# Fitting a nanobody around a loop tyrosine

A tyrosine sits in a loop of the DUF4325 domain-containing protein from Burkholderiales, beside a helical surface of hydrophobic and charged residues. This site is the target for a 122-residue nanobody. Nobody has measured binding here: every structure and outcome is a computed prediction.

Target sequence: MDEHVIVDFNKIQGPVYTGRARGEALRAQYQLDLMDDKSAQVDVIIPENTYTVSSSFFLGLFGPSVVKAGSVELFKQRFHFRAPEFMSSIIDDHAAKALQGRTLLSH

Starting nanobody: DVQLVESGGGLVQPGGSLRLSCAASGFTFNIVNLGWFRQAPGKEREFIGAIRIKEGRTFYAVSEKGRFTISRDNSKNTLYLQMNSLRPEDTAVYYCAAVARDRDRRQIDLYWGQGTLVTVSS

In silico complex, binder last:
């Protein structure tokens, strides 16, 4: 019940975080599907010297977790971002896009 | 719309220097990061370095320290890349890129210039 995962972008090749396939590979590495099933708490560390995190990378890594949560607010109750100030709106925007894609292509 | 126009590319001999410019315009946008990338033939686009506009702080790819210097002219909204001690492997198309918030959409996107070619050859 009290599982805790740290996704530390300092351990990921950056400072430009792009690529859907990279995001998906990291999701598998961190076993975030399993952590979602356990409702684990996830700390996400994004370094101060980050250029950007693309929507494709974010969706590959976190998209399924956002869809499962059903809202940006519920997603962020489990996923705690520690990031540069400019990233706050980027994270929210990417999470909202995951829900838009869920709505348009939902099965 | 963010418009980015690179200039200053050309042919240069090994050991030479070149200064690239990126003019950023079209502003109802808030630019967060303004940076340089390059793409050599047959290779993926590579980050060189950037400036975070709010703090005025530069940061570089780990592999590119020492030969390249990024600076900015705030009065002209122009980003520069000073390249020294150029080598044939620096041959690439050099791109300016901006991380900017589009006022109308309330989201941050990555915007690219069209690039300027640098050829380092003897």
């Amino acid at each position: 019940m009290d599982e805790h995962v740290i996704v530390d972008f300092n351990k990921i090749q950056g400072p430009v975080y792009t690529g859907r396939a990279r995001g998906e590979a990291l999701r598998a590495q961190y076993q975030l599907d399993l952590m979602d099933d356990k409702s684990a708490q996830v700390d996400v560390i994004i370094p101060e010297n980050t250029y950007t995190v693309s929507s494709s990378f974010f969706l590959g890594l976190f998209g399924p977790s956002v869809v499962k949560a059903g809202s940006v607010e519920l997603f962020k109750q489990r996923f705690h971002f520690r990031a540069p100030e400019f990233m706050s709106s980027i994270i929210d925007d990417h999470a909202a896009k995951a829900l838009q894609g869920r709505t348009l292509l939902s099965h | 719309d963010v418009q980015l126009v690179e200039s200053g590319g050309g042919l240069v001999q090994p050991g030479g220097s070149l200064r690239l410019s990126c003019a950023a315009s079209g502003f109802t946008f808030n630019i967060v990061n303004l940076g340089w990338f390059r793409q050599a033939p047959g290779k993926e686009r590579e980050f060189i370095g950037a400036i975070r506009i709010k703090e005025g702080r530069t940061f570089y790819a780990v592999s590119e320290k020492g030969r390249f210097t990024i600076s900015r002219d705030n009065s002209k909204n122009t980003l520069y890349l000073q390249m020294n001690s150029l080598r044939p492997e620096d041959t690439a198309v050099y791109y300016c890129a901006a991380v900017a918030r589009d006022r109308d959409r309330r989201q941050i996107d990555l915007y690219w210039g069209q690039g300027t070619l640098v050829t380092v050859s003897s």

Numbering is sequential along each chain, with no antibody scheme. Initially, the binder surrounds target Tyr51 with framework residues and all three binding loops, CDR1 to CDR3. CDR2 also meets target Glu48 through Thr50, while CDR3 reaches the helix at Ser89 and Ile90. Each mutant is made from, and compared with, the current lead, the best design so far.

## The target loop and its surroundings

Would ordering Arg57Tyr, Phe59Ser and Arg101Lys give me a better binder?

Result: No, a far worse one is predicted. CDR2 loses its hydrogen bond to target Asn49 and its aromatic cover over the loop. A new salt bridge from binder Lys101 to target Asp93 apparently cannot compensate.

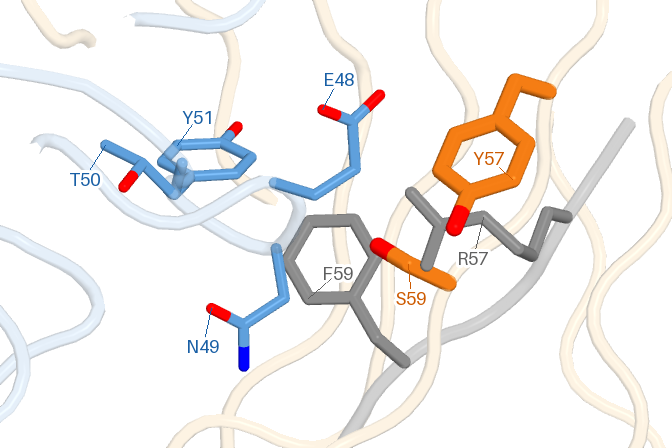
Phe59Ser and Arg57Tyr, with old side chains gray, new ones orange, and target Glu48 through Tyr51 blue. Dashes in these pictures mark polar contacts in a single prediction; the discussion ignores those that don't recur across predictions.

Is predicted binding worse or better with Gly35Leu, Phe59Ser and Val99Tyr?

Result: Worse. Binder Leu35 reaches target Val16, and Tyr99 reaches target Val53 and Ile90. However, the nanobody shifts, and framework Phe37 and Phe47 leave target Tyr51, perhaps displaced by the added bulk.

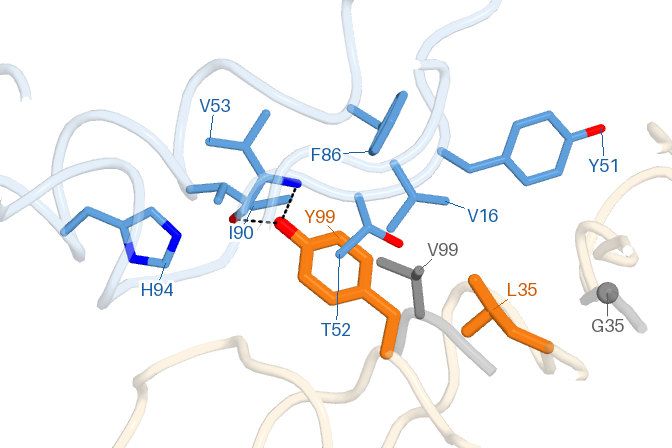
Val99Tyr and Gly35Leu with target Val16, Tyr51, Val53 and Ile90.

Would Phe59Asn count as an affinity-maturing change?

Result: No, predicted affinity stays about flat. Binder Asn59 only grazes target Asn49, while Glu44 and Arg101 gain polar contacts elsewhere. The ring appears dispensable in this design.

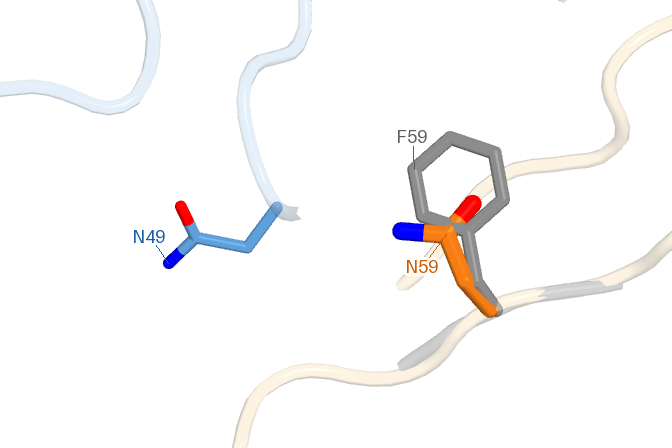
Phe59Asn near target Asn49, with the old binder laid onto the new pose.

Do Gly35Tyr, Arg57Gly and Ala98Leu damage binding?

Result: They do; predicted binding suffers badly. The nanobody cannot be placed reliably, so contacts offer no explanation. Enlarging two small residues beside target Tyr51 may crowd it.

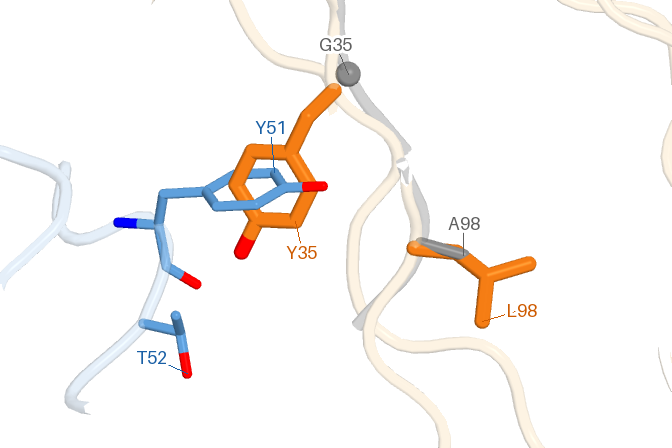
Gly35Tyr and Ala98Leu laid onto the earlier pose, near target Tyr51 and Thr52.

Is the Asn33Phe, Phe59Tyr and Gln107Arg mutant an upgrade or a downgrade?

Result: A large predicted downgrade, with no dependable binding geometry. Phenylalanine cannot reproduce the hydrogen bond from CDR1's Asn33 side chain to the target Tyr51 backbone, which is one possible cause.

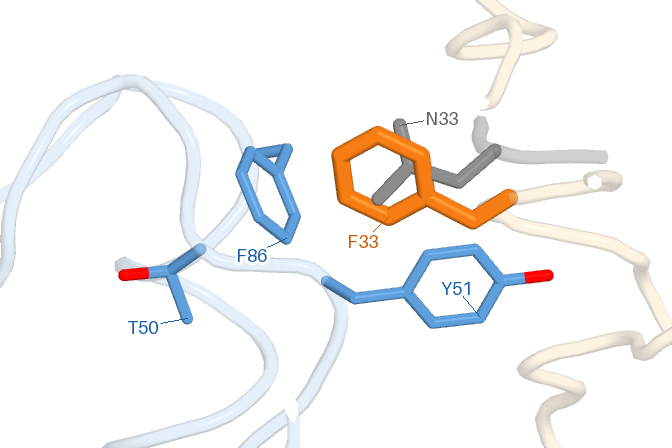
Asn33Phe with target Thr50, Tyr51 and Phe86.

## The helix at Ile90

Would ordering Asn33Leu, Arg57Asn and Ile108Leu improve on the current lead?

Result: No, expect a far worse binder. Its placement is uncertain, leaving leucine's fit against target Ile90 unknown. The binder again lacks the polar side chain at position 33.

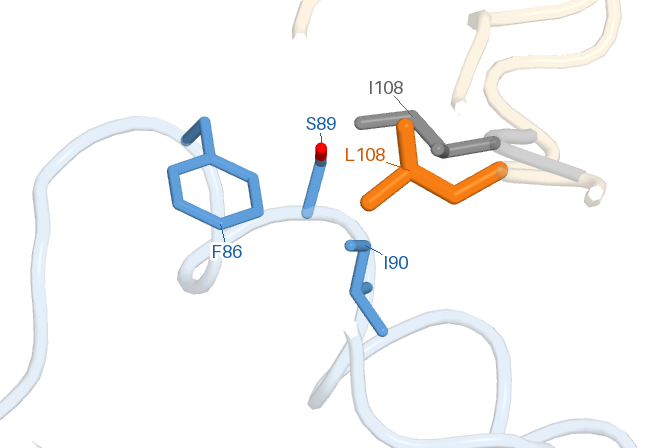
Ile108Leu laid onto the earlier pose, near target Phe86, Ser89 and Ile90.

Is predicted binding worse or better with Ile108Thr?

Result: Better, and this becomes the current lead. Threonine still rests against target Ile90, while binder Arg101 trades its hydrogen bond to Ser89 for a salt bridge with Asp93. A smaller, more polar side chain may suit this partly charged helix.

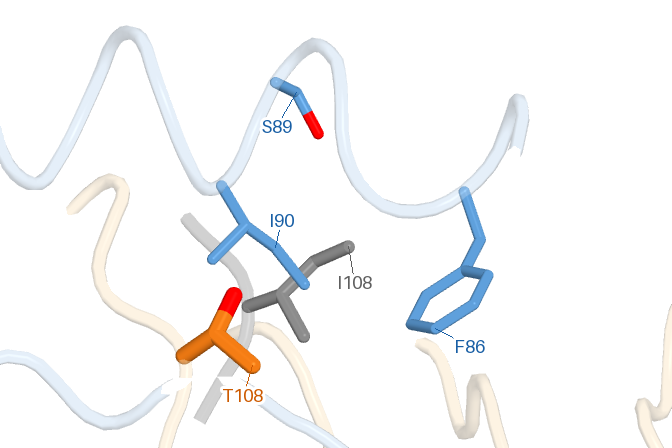
Ile108Thr with target Phe86, Ser89 and Ile90.

## CDR2 and the rim around Tyr51

Would Leu34Met, Arg52Asn and Leu110His be considered affinity-maturing?

Result: Yes, predicted affinity improves, and all three carry forward. Binder His110 keeps contact with target Tyr51 and adds a hydrogen bond, possibly offsetting the loss of Arg52's bonds to target Glu48. Binder Met34 remains peripheral.

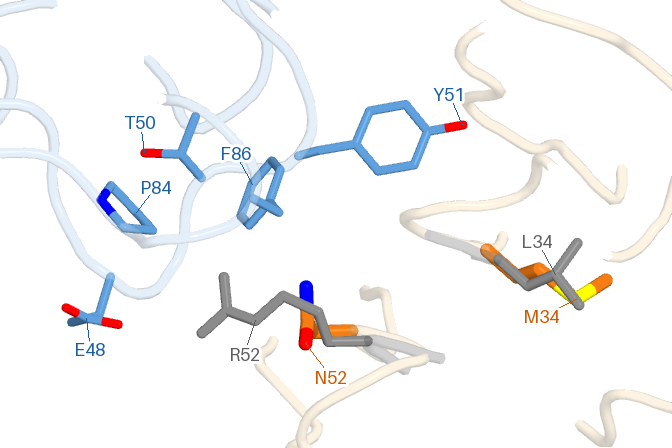
Arg52Asn and Leu34Met with target Glu48, Tyr51 and Phe86.

Do Lys54Ser, Phe59Asn and Arg101Lys harm binding?

Result: They do; modelled binding falls sharply. Binder position 54 loses its salt bridge to target Glu85, and position 59 covers less of the loop. Lys101 still pairs with target Asp93 but lacks arginine's contact with Ser89. These losses may add up.

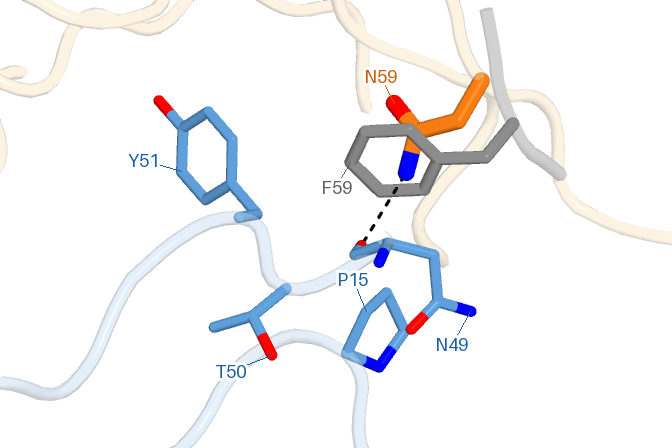
Phe59Asn with target Pro15, Asn49, Thr50 and Tyr51.

Is combining Ala50Leu, Asn52Arg, Arg57Lys and His110Glu an upgrade or a downgrade?

Result: A predicted upgrade, and all four enter the current lead. Restored Arg52 hydrogen-bonds to the target backbone at Glu48 and Thr50 and leans on Phe86. Binder Leu50 offers target Tyr51 a larger hydrophobic partner, Glu110 settles against target Thr52, and Lys57 makes no lasting contact. Their separate contributions are unresolved.

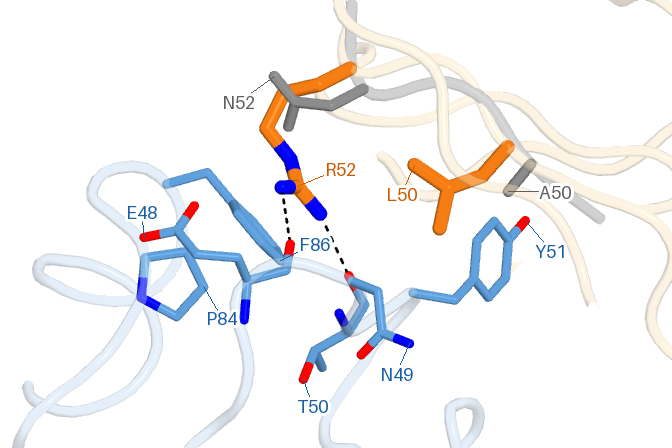
Asn52Arg and Ala50Leu with target Glu48, Thr50, Tyr51 and Phe86.

## From Glu48 across to Asp93

Would ordering Leu50Ala, Gln107Asp and Thr108Ile give me a better binder?

Result: No, the prediction is far worse. Binder Asp107 puts negative charge near target Asp93, and Arg101 and Arg106 lose packing along the helix. Repulsion plausibly contributes, as may undoing the helpful threonine.

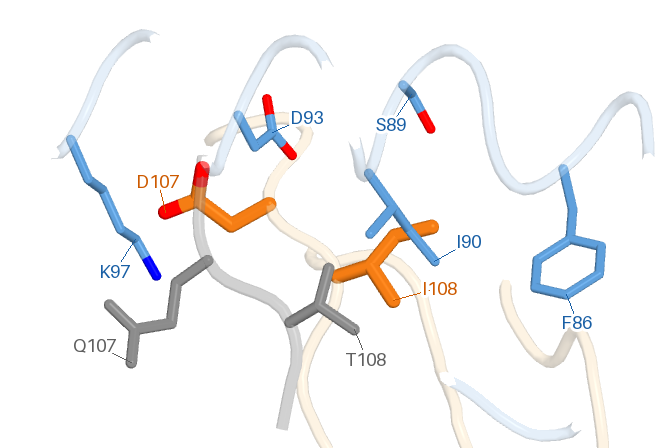
Thr108Ile and Gln107Asp with target Ile90, Asp93 and Lys97.

Is modelled binding worse or better with Arg52Asn, Arg101Tyr and Glu110His?

Result: Far worse. Binder Tyr101 lies against target Glu85 and Phe86, giving up the Asp93 salt bridge. The nanobody moves, and its Asn33 leaves target Tyr51. Since an earlier lead carried Asn52 and His110, suspicion falls on Tyr101, though the background differs.

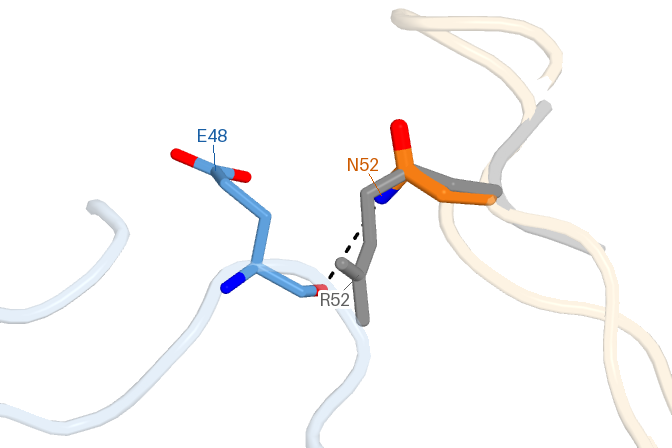
Arg52Asn near target Glu48, with the old binder laid onto the new pose.

Would Arg52His, Val99His and Arg106Tyr mature affinity?

Result: No, they greatly erode predicted affinity. Both histidines find hydrogen bonds, to target Glu48 and Thr52 respectively, but neutral Tyr106 cannot keep the salt bridge to target Asp93. That pairing may matter more.

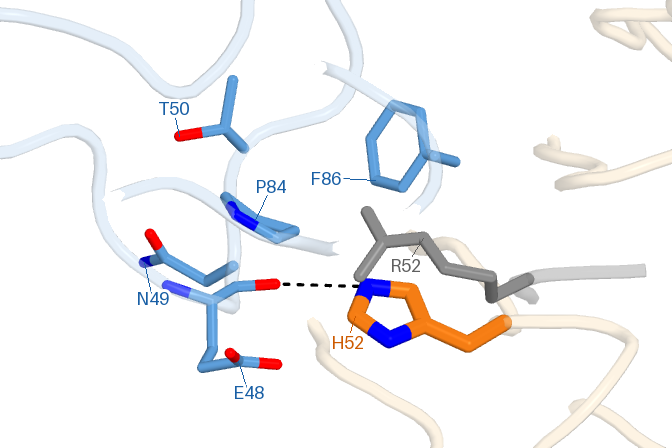
Arg52His with target Glu48, Pro84 and Phe86.

Do Phe59Ile, Arg101Tyr, Thr108Gln and Glu110Asp damage binding?

Result: They do; computed binding suffers greatly. Binder Tyr101 offers target Asp93 a hydrogen bond in place of a salt bridge. Gln108 leaves target Ile90 for Thr52, where binder Val99 and the shortened Asp110 lose their packing. CDR3 seems to fit less snugly.

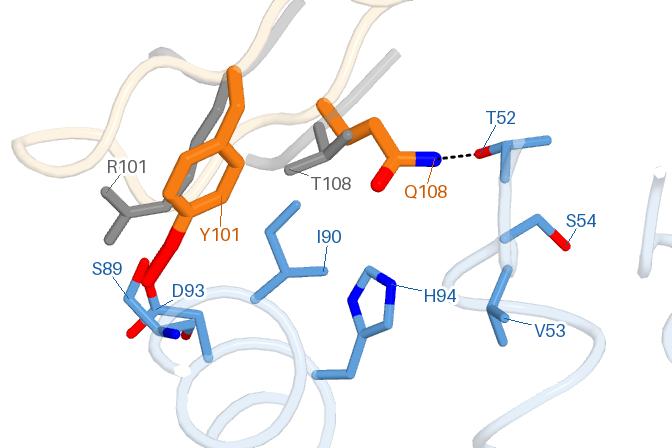
Arg101Tyr and Thr108Gln with target Thr52, Ser89, Ile90 and Asp93.

## The walls of the tyrosine pocket

Is the Asn33Ile, Gly35Glu, Arg106Tyr and Thr108Phe mutant an upgrade or a downgrade?

Result: A steep predicted downgrade. There is no trustworthy complex to interpret, although the mutations remove polar partners for target Tyr51 and Asp93 and add charge beside the pocket.

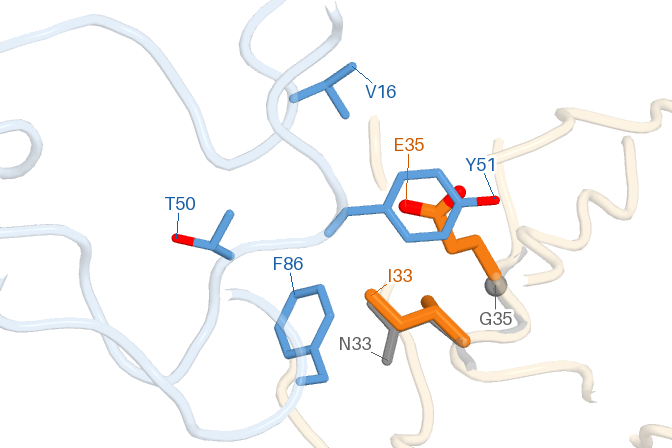
Asn33Ile and Gly35Glu laid onto the earlier pose, near target Val16, Tyr51 and Phe86.

Would ordering Val99Ala improve on what I have now?

Result: No, a far worse binder is expected. Alanine still meets target Tyr51, even making a backbone hydrogen bond, but both it and binder Glu110 lose contact with target Thr52. Valine's branched side chain probably fills space that alanine leaves empty.

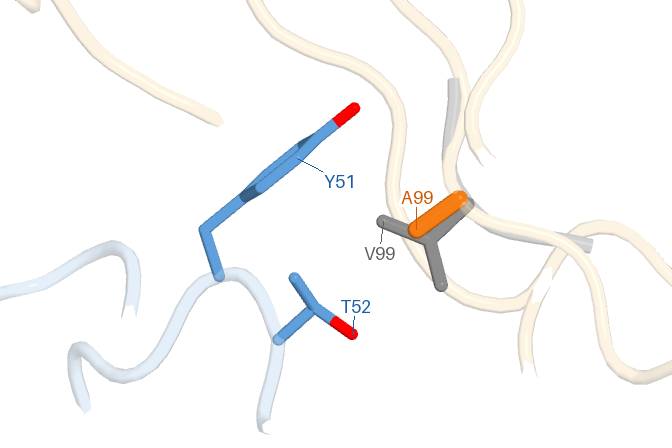
Val99Ala with target Tyr51 and Thr52.

Is predicted binding worse or better with Leu50Ala, Arg52Asn, Glu55Ser and Lys57Arg?

Result: Neither; it is about unchanged, and the current lead stays. Binder Arg52's bonds to the target backbone disappear, but Arg57 engages target Glu48 and Asn49, and Ser55 removes a negative charge near target Glu85. Gains and losses may cancel.

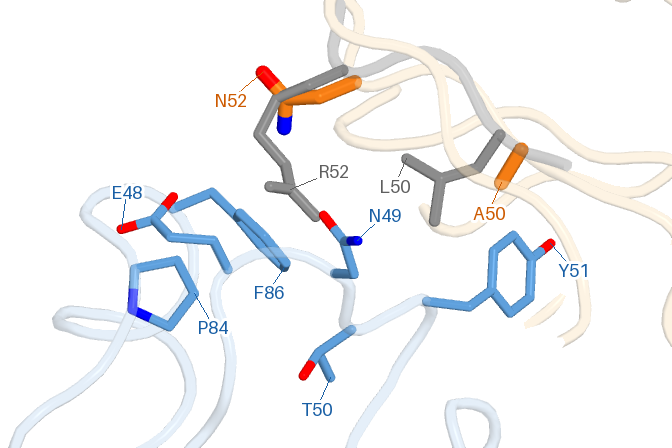
Arg52Asn and Leu50Ala with target Glu48, Thr50, Tyr51 and Phe86.

## The whole interface

The best design carries Leu34Met, Ala50Leu, Arg57Lys, Ile108Thr and Leu110Glu, and is predicted to bind far better than the start.

Final nanobody: DVQLVESGGGLVQPGGSLRLSCAASGFTFNIVNMGWFRQAPGKEREFIGLIRIKEGKTFYAVSEKGRFTISRDNSKNTLYLQMNSLRPEDTAVYYCAAVARDRDRRQTDEYWGQGTLVTVSS

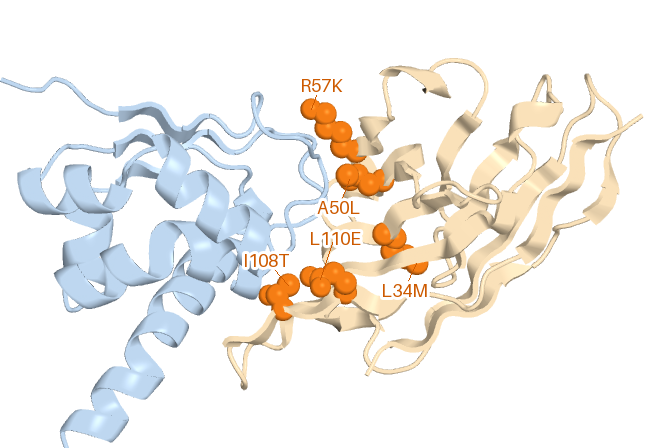
The final complex, with the target pale blue, the binder pale orange and side chains that differ from the start as orange spheres.

The predictions favor a hydrophobic pocket for target Tyr51, lined by binder Phe37, Leu50 and Val99, with Asn33 bonding to the target backbone. Along the helix, they favor a compact residue against target Ile90 and positive charge, from binder Arg101 and Arg106, facing target Asp93.

The clearest preferences, each isolated by a single mutation, are valine over alanine at binder position 99 and threonine over isoleucine at 108. CDR2 looks more flexible: an arginine at either 52 or 57 can engage the target loop, while Lys54 pairs with target Glu85.

On the weaker evidence of combined mutations, the predictions disfavor hydrophobic replacements for binder Asn33, bulk at Gly35, rings at position 99, an acid at 107, and the loss of Arg101 or Arg106.